The target is the bacterial cold shock-like protein CspD.

Target sequence: MATGKVKWFNNAKGFGFIVPDDMKEEQDVFAHYSTITMDGYRTLKAGQEVEFDLTEGPKGLHATNIKLPGQVK

Starting antibody Fv: VH: EVQLVQSGAEVKKPGESLKISCKGSGYSTTYYEIGWVRQMPGKGLEWMGDILIRMDLTDYSEKFKVQVTISADKSISTAYLQWSSLKASDTAMYYCARTNNDIGNALDYWGQGTLVTVSS VL: DIVMTQTPLSLSVTPGQPASISCRSSQSLIDEGGNKNLHWYLQKPGQSPQLLIYEISNRFEGVPDRFSGSGSGTDFTLKISRVEAEDVGVYYCMQTRQLPDTFGQGTKVEIK

Backbone model:
Amino acid sequence: MATGKVKWFNNAKGFGFIVPDDMKEEQDVFAHYSTITMDGYRTLKAGQEVEFDLTEGPKGLHATNIKLPGQVK
Amino acid sequence: EVQLVQSGAEVKKPGESLKISCKGSGYSTTYYEIGWVRQMPGKGLEWMGDILIRMDLTDYSEKFKVQVTISADKSISTAYLQWSSLKASDTAMYYCARTNNDIGNALDYWGQGTLVTVSS
Amino acid sequence: DIVMTQTPLSLSVTPGQPASISCRSSQSLIDEGGNKNLHWYLQKPGQSPQLLIYEISNRFEGVPDRFSGSGSGTDFTLKISRVEAEDVGVYYCMQTRQLPDTFGQGTKVEIK
Repeated sequence: MATGKVKWFNNAKGFGFIVPDDMKEEQDVFAHYSTITMDGYRTLKAGQEVEFDLTEGPKGLHATNIKLPGQVK
Repeated sequence: EVQLVQSGAEVKKPGESLKISCKGSGYSTTYYEIGWVRQMPGKGLEWMGDILIRMDLTDYSEKFKVQVTISADKSISTAYLQWSSLKASDTAMYYCARTNNDIGNALDYWGQGTLVTVSS
Repeated sequence: DIVMTQTPLSLSVTPGQPASISCRSSQSLIDEGGNKNLHWYLQKPGQSPQLLIYEISNRFEGVPDRFSGSGSGTDFTLKISRVEAEDVGVYYCMQTRQLPDTFGQGTKVEIK
């Protein structure tokens, strides 16, 4: 479970990047809207704080299980 | 300083192939989209499509989807616009521009343009 | 596709006088997240387009304060409070609400 801030998110295309709290910008994490698990949420906004699972894929780091901080149980 | 530098003007004949380039610098080029905009002689601006370089994700205007290929080489921060078989109607100025997702996906910095002339 | 309609298509202005350009969209450019998907560009003679105003009303870096943007869901206006010689060119509105991004036809501004 990692935390970070949304760098940007393109709502029309459903993707963007997250800057992890303990990483520099060049290691930004790809975010796709389909991996957002919080109920009722359709978008992310720049500067929004999020929790997520960090995964390394063939095109680099991406996020899964994206949700608001403190959203448990 | 954000800069987008495009390849030079091209004079071609119908049926020839062409690949023009747009090299970005002064920002984290792999995390931004580069869009392509056509301007036919004496006409307005038309958005053709774009690419997110890191993920190799492209979107096309349907008008251009079968006419051109948008690609990138992230190792050199360069996006490309490519035709397999040029037509006289492809004669136009072609701009690349950076999509700034922080400001509503506006095209904030533009290349100098590449003039493509296709004539027999 | 969202159609963007500019009026007028051409404008001749005495230096120092105001100018106003209208842009109308076929659909609202305010999305569910409240994003304002309307931007303005200037293409000076022989130059690449440059961003003037983003998200309806915000001036881009380096744009003089004589340029202002306003509008609502489908009706938008760019104003130049005092036109200067360097303001000549073609002005375009652009929407980014829905793919494909689309531009207005352009408004040519000249000095008379």

All structures and outcomes here are computed rather than measured, so every statement about binding is a prediction from a modelled interface.

What does H:Tyr31Lys do in CDR-H1? It is predicted to be tolerated, and the parent sequence stays as it is. (H: and L: mark the antibody's heavy and light chains, target residues have no prefix, and each chain is numbered sequentially.) The tyrosine rests against Phe17, Glu26 and Asp28, with backbone-mediated hydrogen bonds to Trp8 and Glu26. Lysine gives these up and sits near the like charge of Lys7, while H:Asp59 loses its salt bridge to Lys13. The contacts do not explain why this costs so little.

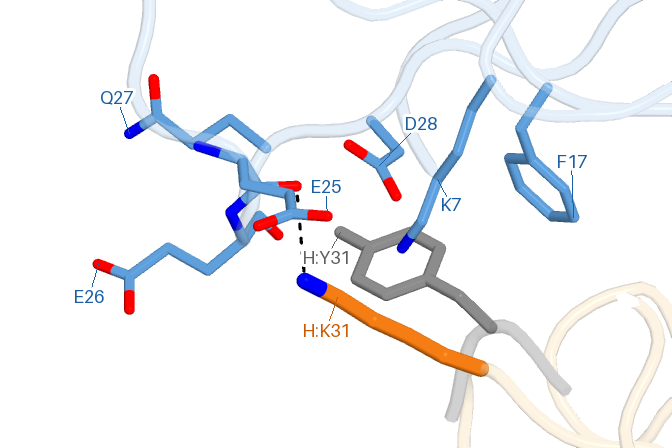
H:Tyr31Lys near Lys7, Phe17, Glu26 and Asp28, with the old side chain gray, the new one orange and target residues blue. These views use one predicted model apiece and draw its polar contacts as dashes; the description keeps to bonds found in a majority of the models.

What about a larger ring there, with H:Tyr31Trp? The modelled interface is about as good as before, and tyrosine stays. Tryptophan lies against Lys7, Glu26 and Asp28 without the tyrosine's hydrogen bonds, and H:Arg54 loses its bond to the Lys59 backbone. Position H:31 appears to accept quite different side chains.

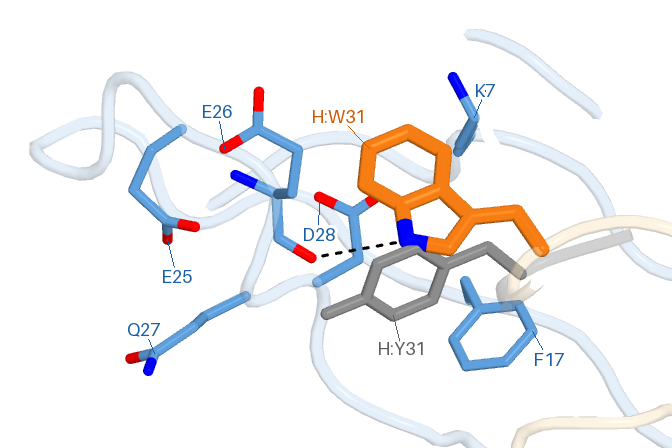
H:Tyr31Trp beside Lys7, Phe17, Glu26 and Asp28.

How does H:Arg54Trp fare in CDR-H2? It is computed to be unfavorable and is dropped. Arginine contacts Phe17 and Gly60 and hydrogen-bonds to the backbone of Asp28, Lys59 and Leu61. The mutant cannot be modelled reliably, but tryptophan's single side-chain donor is probably a poor substitute for a guanidinium group that reaches several carbonyls.

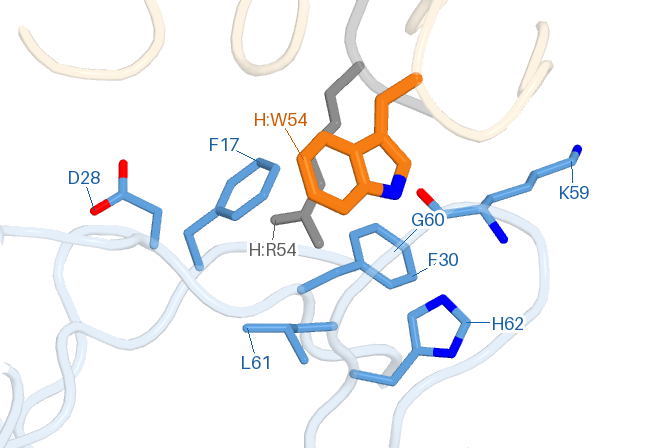
H:Arg54Trp among Phe17, Asp28, Lys59, Gly60 and Leu61.

Does H:Ser28Asn in CDR-H1 make a difference? Predicted affinity is essentially unchanged, so serine remains. It only grazes Glu25, and asparagine finds no lasting partner, as suits a peripheral position. Elsewhere, L:Glu32 settles against Tyr41 and H:Arg54 loses its bond to Lys59.

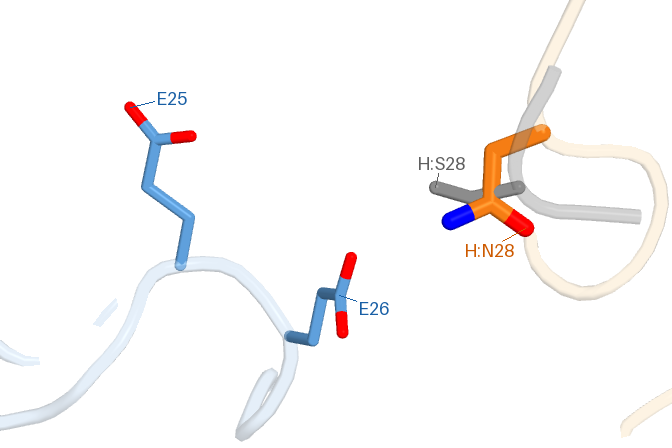
H:Ser28Asn near Glu25 and Glu26.

What follows from moving a methyl group in CDR-H2, with H:Leu52Ile? The modelled interface deteriorates, and leucine is kept. It nestles among Trp8, Phe15, Phe17 and Phe30, an aromatic patch on the target's strands. The mutant's placement is uncertain, but branching closer to the backbone may fit these rings less well, despite similar hydrophobicity.

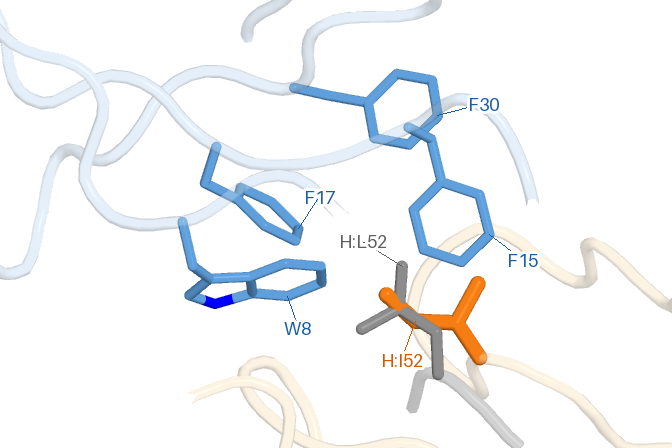
H:Leu52Ile with Trp8, Phe15, Phe17 and Phe30.

What happens when H:Asp102Glu lengthens an acid in CDR-H3? The mutation is predicted to be advantageous and enters the parent sequence. Aspartate scarcely reaches Lys7 and Trp8, whereas glutamate rests against Trp8. The extra methylene likely supplies the reach to meet the ring while preserving the charge.

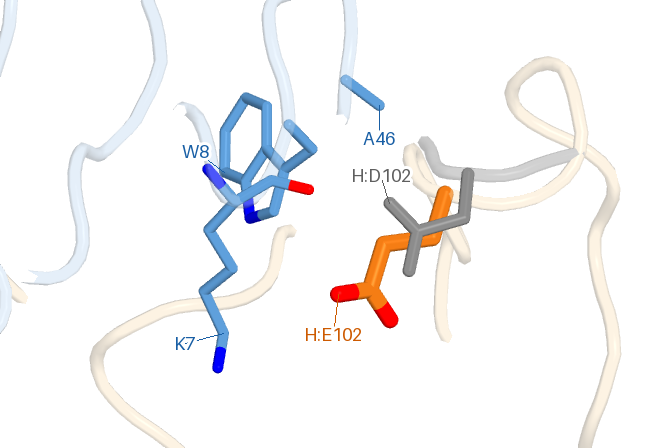
H:Asp102Glu beside Lys7, Trp8 and Ala46.

How does this parent sequence respond to L:Gly33Ser in CDR-L1? The mutation is computed to be neutral and is not retained. Glycine brushes Lys45, and serine also skims Asn11 and Thr43, apparently too lightly to matter.

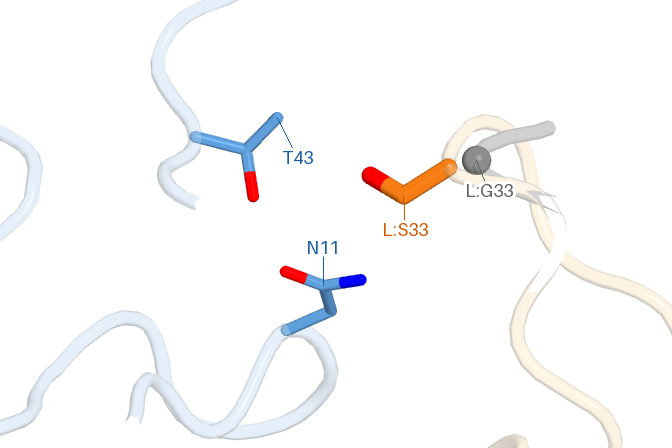
L:Gly33Ser near Asn11 and Thr43.

What of L:Asp101Tyr in CDR-L3? It is expected to enhance affinity and is carried forward. Aspartate has no consistent contact with the target, while tyrosine hydrogen-bonds to Asn10, and H:Asn105 gains a bond to the same residue. The longer side chain seems to span a gap that aspartate cannot.

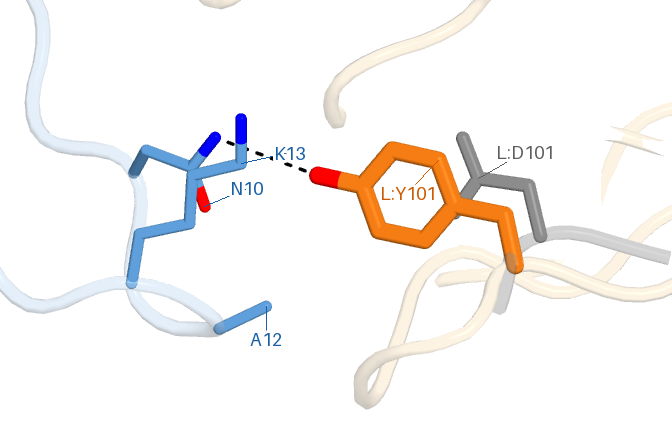
L:Asp101Tyr with Asn10, Ala12 and Lys13.

What if H:Leu52Phe in CDR-H2 is paired with H:Asn101Phe in CDR-H3? The pair is predicted to be severely damaging and is discarded. At H:52, phenylalanine keeps leucine's contacts with Phe15 and Phe17 but loses Trp8. At H:101, it keeps Trp8 and adds Phe15. Although H:Arg54 gains a salt bridge to Asp28, H:Tyr31 lets go of Trp8 and Phe17, and H:Glu33 loses its hydrogen bond to Asn10. The added bulk may displace neighbors, but this mutant cannot show which mutation is responsible.

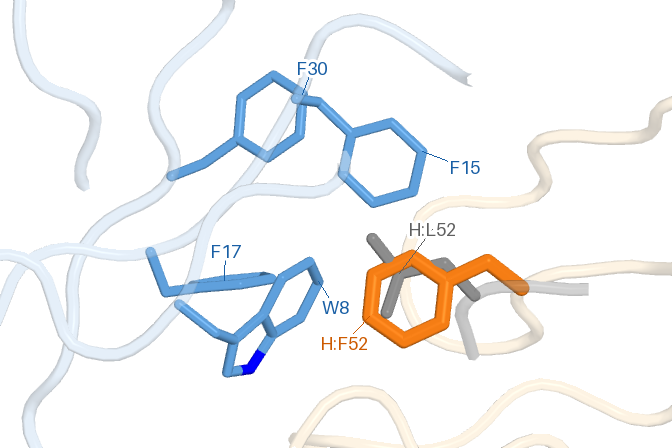
H:Leu52Phe among Trp8, Phe15, Phe17 and Phe30.

How does a flexible side chain do at one of those sites, with H:Asn101Met? It is expected to reduce affinity, so asparagine stays. Both residues contact Trp8, but in the mutant H:Tyr31 loses its bond to Trp8, H:Glu33 loses its Asn10 bond and its close fit against Lys13, and H:Glu102 approaches the like-charged Glu25. The cost seems to arise in the surroundings.

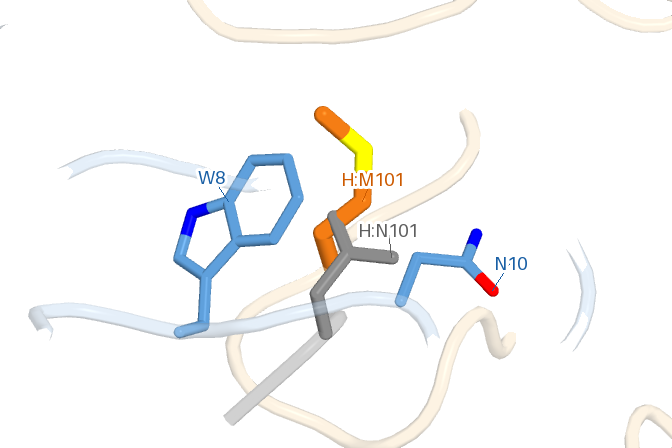
H:Asn101Met beside Trp8 and Asn10.

What does reversing a charge in CDR-H1 do, with H:Glu33Arg? The modelled interface deteriorates sharply, and the mutation is rejected. Glutamate forms a salt bridge with Lys13, hydrogen-bonds to Asn10 and touches Phe15. No dependable structure emerges for the mutant, but arginine would presumably turn attraction to Lys13 into repulsion.

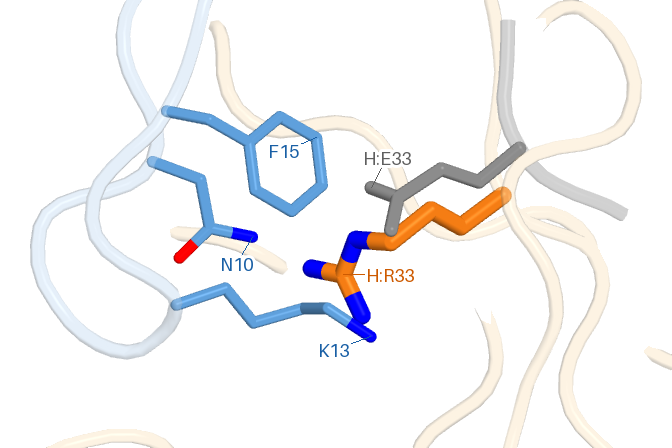
H:Glu33Arg with Asn10, Lys13 and Phe15.

And a ring with a polar tip in CDR-H3, through H:Asn101Tyr? It is computed to be strongly unfavorable and is set aside. Tyrosine keeps Trp8 and reaches Lys7, and L:Tyr101 picks up Ala12. However, H:Glu102 leaves Trp8, and H:Arg54 loses its bonds to Lys59 and Leu61. All three mutants with a larger residue at H:101 fare worse, which suggests limited room.

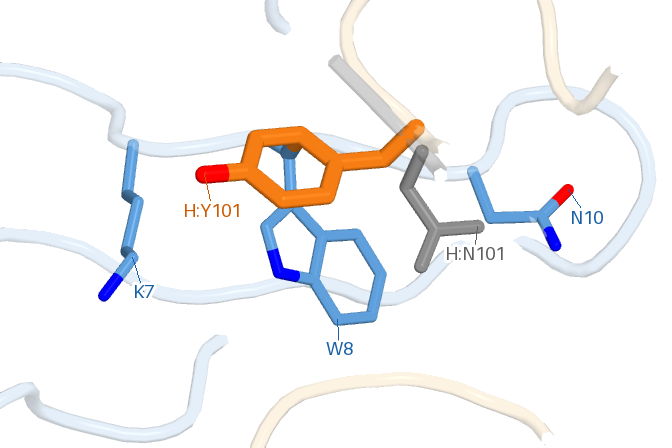
H:Asn101Tyr near Lys7, Trp8 and Asn10.

What comes of trimming a CDR-H3 side chain with H:Asn105Ala? The modelled interface improves, and this mutant becomes the parent sequence. Alanine gives up asparagine's hydrogen bond to Asn10, H:Glu33 also loses its Asn10 bond, and H:Leu52 slips off Trp8. In exchange, H:Asn101 bonds to Asn10, L:Asp31 bonds to Asn11, and H:Glu102 meets Lys7. The smaller residue may let its neighbors settle into a better arrangement.

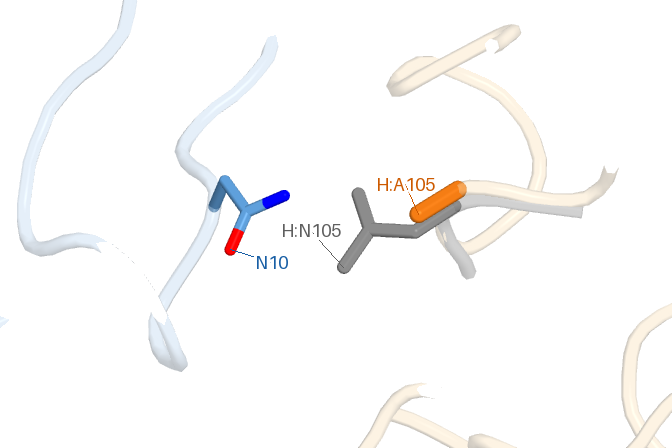
H:Asn105Ala beside Asn10.

Does removing a charge in CDR-L1 matter, with L:Glu32Ser? It is predicted to be tolerated without gain, so glutamate stays. Serine loses glutamate's contact with Tyr41, which suggests that this contact contributes little.

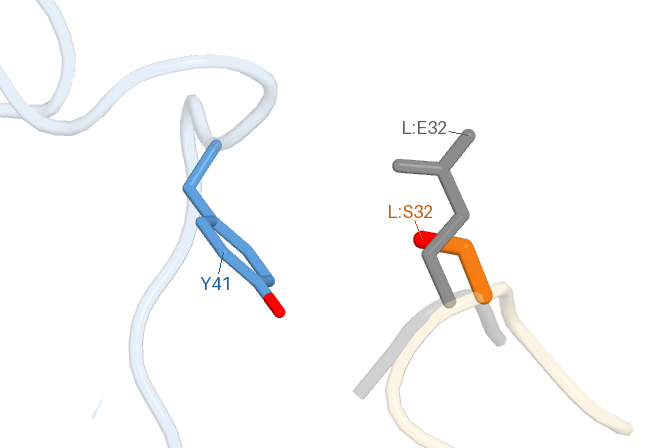
L:Glu32Ser near Tyr41.

How do H:Tyr31Leu and L:Gly33Asp behave together? The combination is computed to be favorable, and both join the parent sequence. Leucine preserves the contacts with Phe17 and Asp28 but loses the bond to the Glu26 backbone. Where glycine only brushes Asn11 and Lys45, aspartate hydrogen-bonds to Asn11 and Thr43. These bonds are a plausible source of the gain, but neither mutation is tested alone.

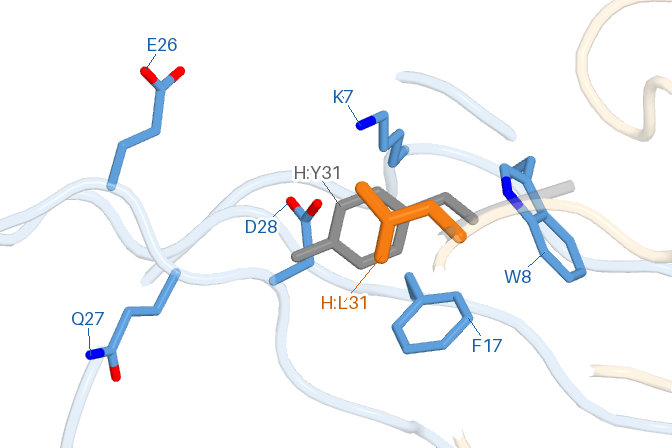
H:Tyr31Leu with Trp8, Phe17, Glu26 and Asp28.

What does an acid do in CDR-H2, with H:Met55Glu? Predicted affinity holds level, and methionine is retained. Glutamate keeps the Phe30 contact and the bond from its own backbone to Lys59. It trades close contact with Lys59 for contact and a hydrogen bond with His62, while H:Arg54 meets Gly60. The gains and losses appear to cancel.

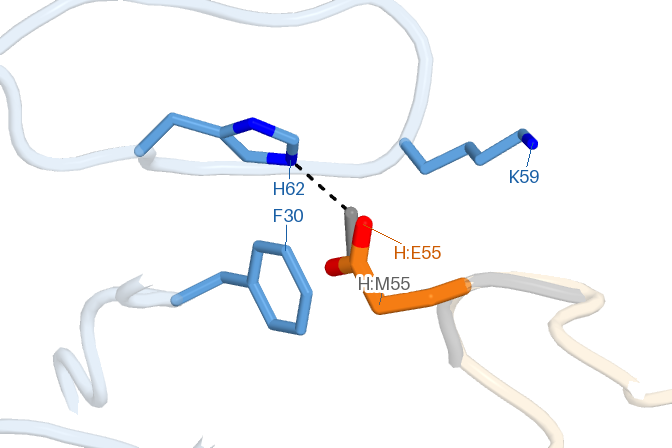
H:Met55Glu among Phe30, Lys59 and His62.

The best design carries H:Tyr31Leu, H:Asp102Glu, H:Asn105Ala, L:Gly33Asp and L:Asp101Tyr. Its interface is modelled with confidence and is predicted to be far better than the starting one.

Final sequence: VH: EVQLVQSGAEVKKPGESLKISCKGSGYSTTLYEIGWVRQMPGKGLEWMGDILIRMDLTDYSEKFKVQVTISADKSISTAYLQWSSLKASDTAMYYCARTNNEIGAALDYWGQGTLVTVSS VL: DIVMTQTPLSLSVTPGQPASISCRSSQSLIDEDGNKNLHWYLQKPGQSPQLLIYEISNRFEGVPDRFSGSGSGTDFTLKISRVEAEDVGVYYCMQTRQLPYTFGQGTKVEIK

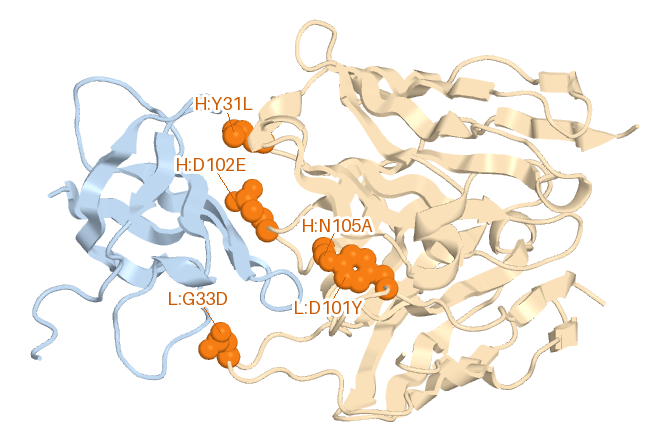
The whole final complex, with the target pale blue, the antibody pale orange and side chains that differ from the start as orange spheres.

The predictions favor a binder that covers CspD's aromatic patch with well-fitted side chains. H:Leu52, H:Met55 and H:Leu57 together cover Phe15, Phe17 and Phe30, while a compact asparagine at H:101 and a glutamate at H:102 meet Trp8. Around the patch, they favor arginine at H:54 to bond with the target's backbone, and the acids H:Glu33, H:Asp50 and H:Asp59 to surround Lys13. Asn10, Asn11 and Thr43 take hydrogen bonds from H:Asn101, L:Tyr101, L:Asp31 and L:Asp33, alongside a small residue at H:105.

Positions H:28, H:31, H:55 and L:32 look more forgiving. The changes to avoid are isoleucine at H:52, tryptophan at H:54, a positive charge at H:33 and extra bulk at H:101. Although this surface is aromatic, the models favor shape fit and well-placed polar groups over adding rings against the patch.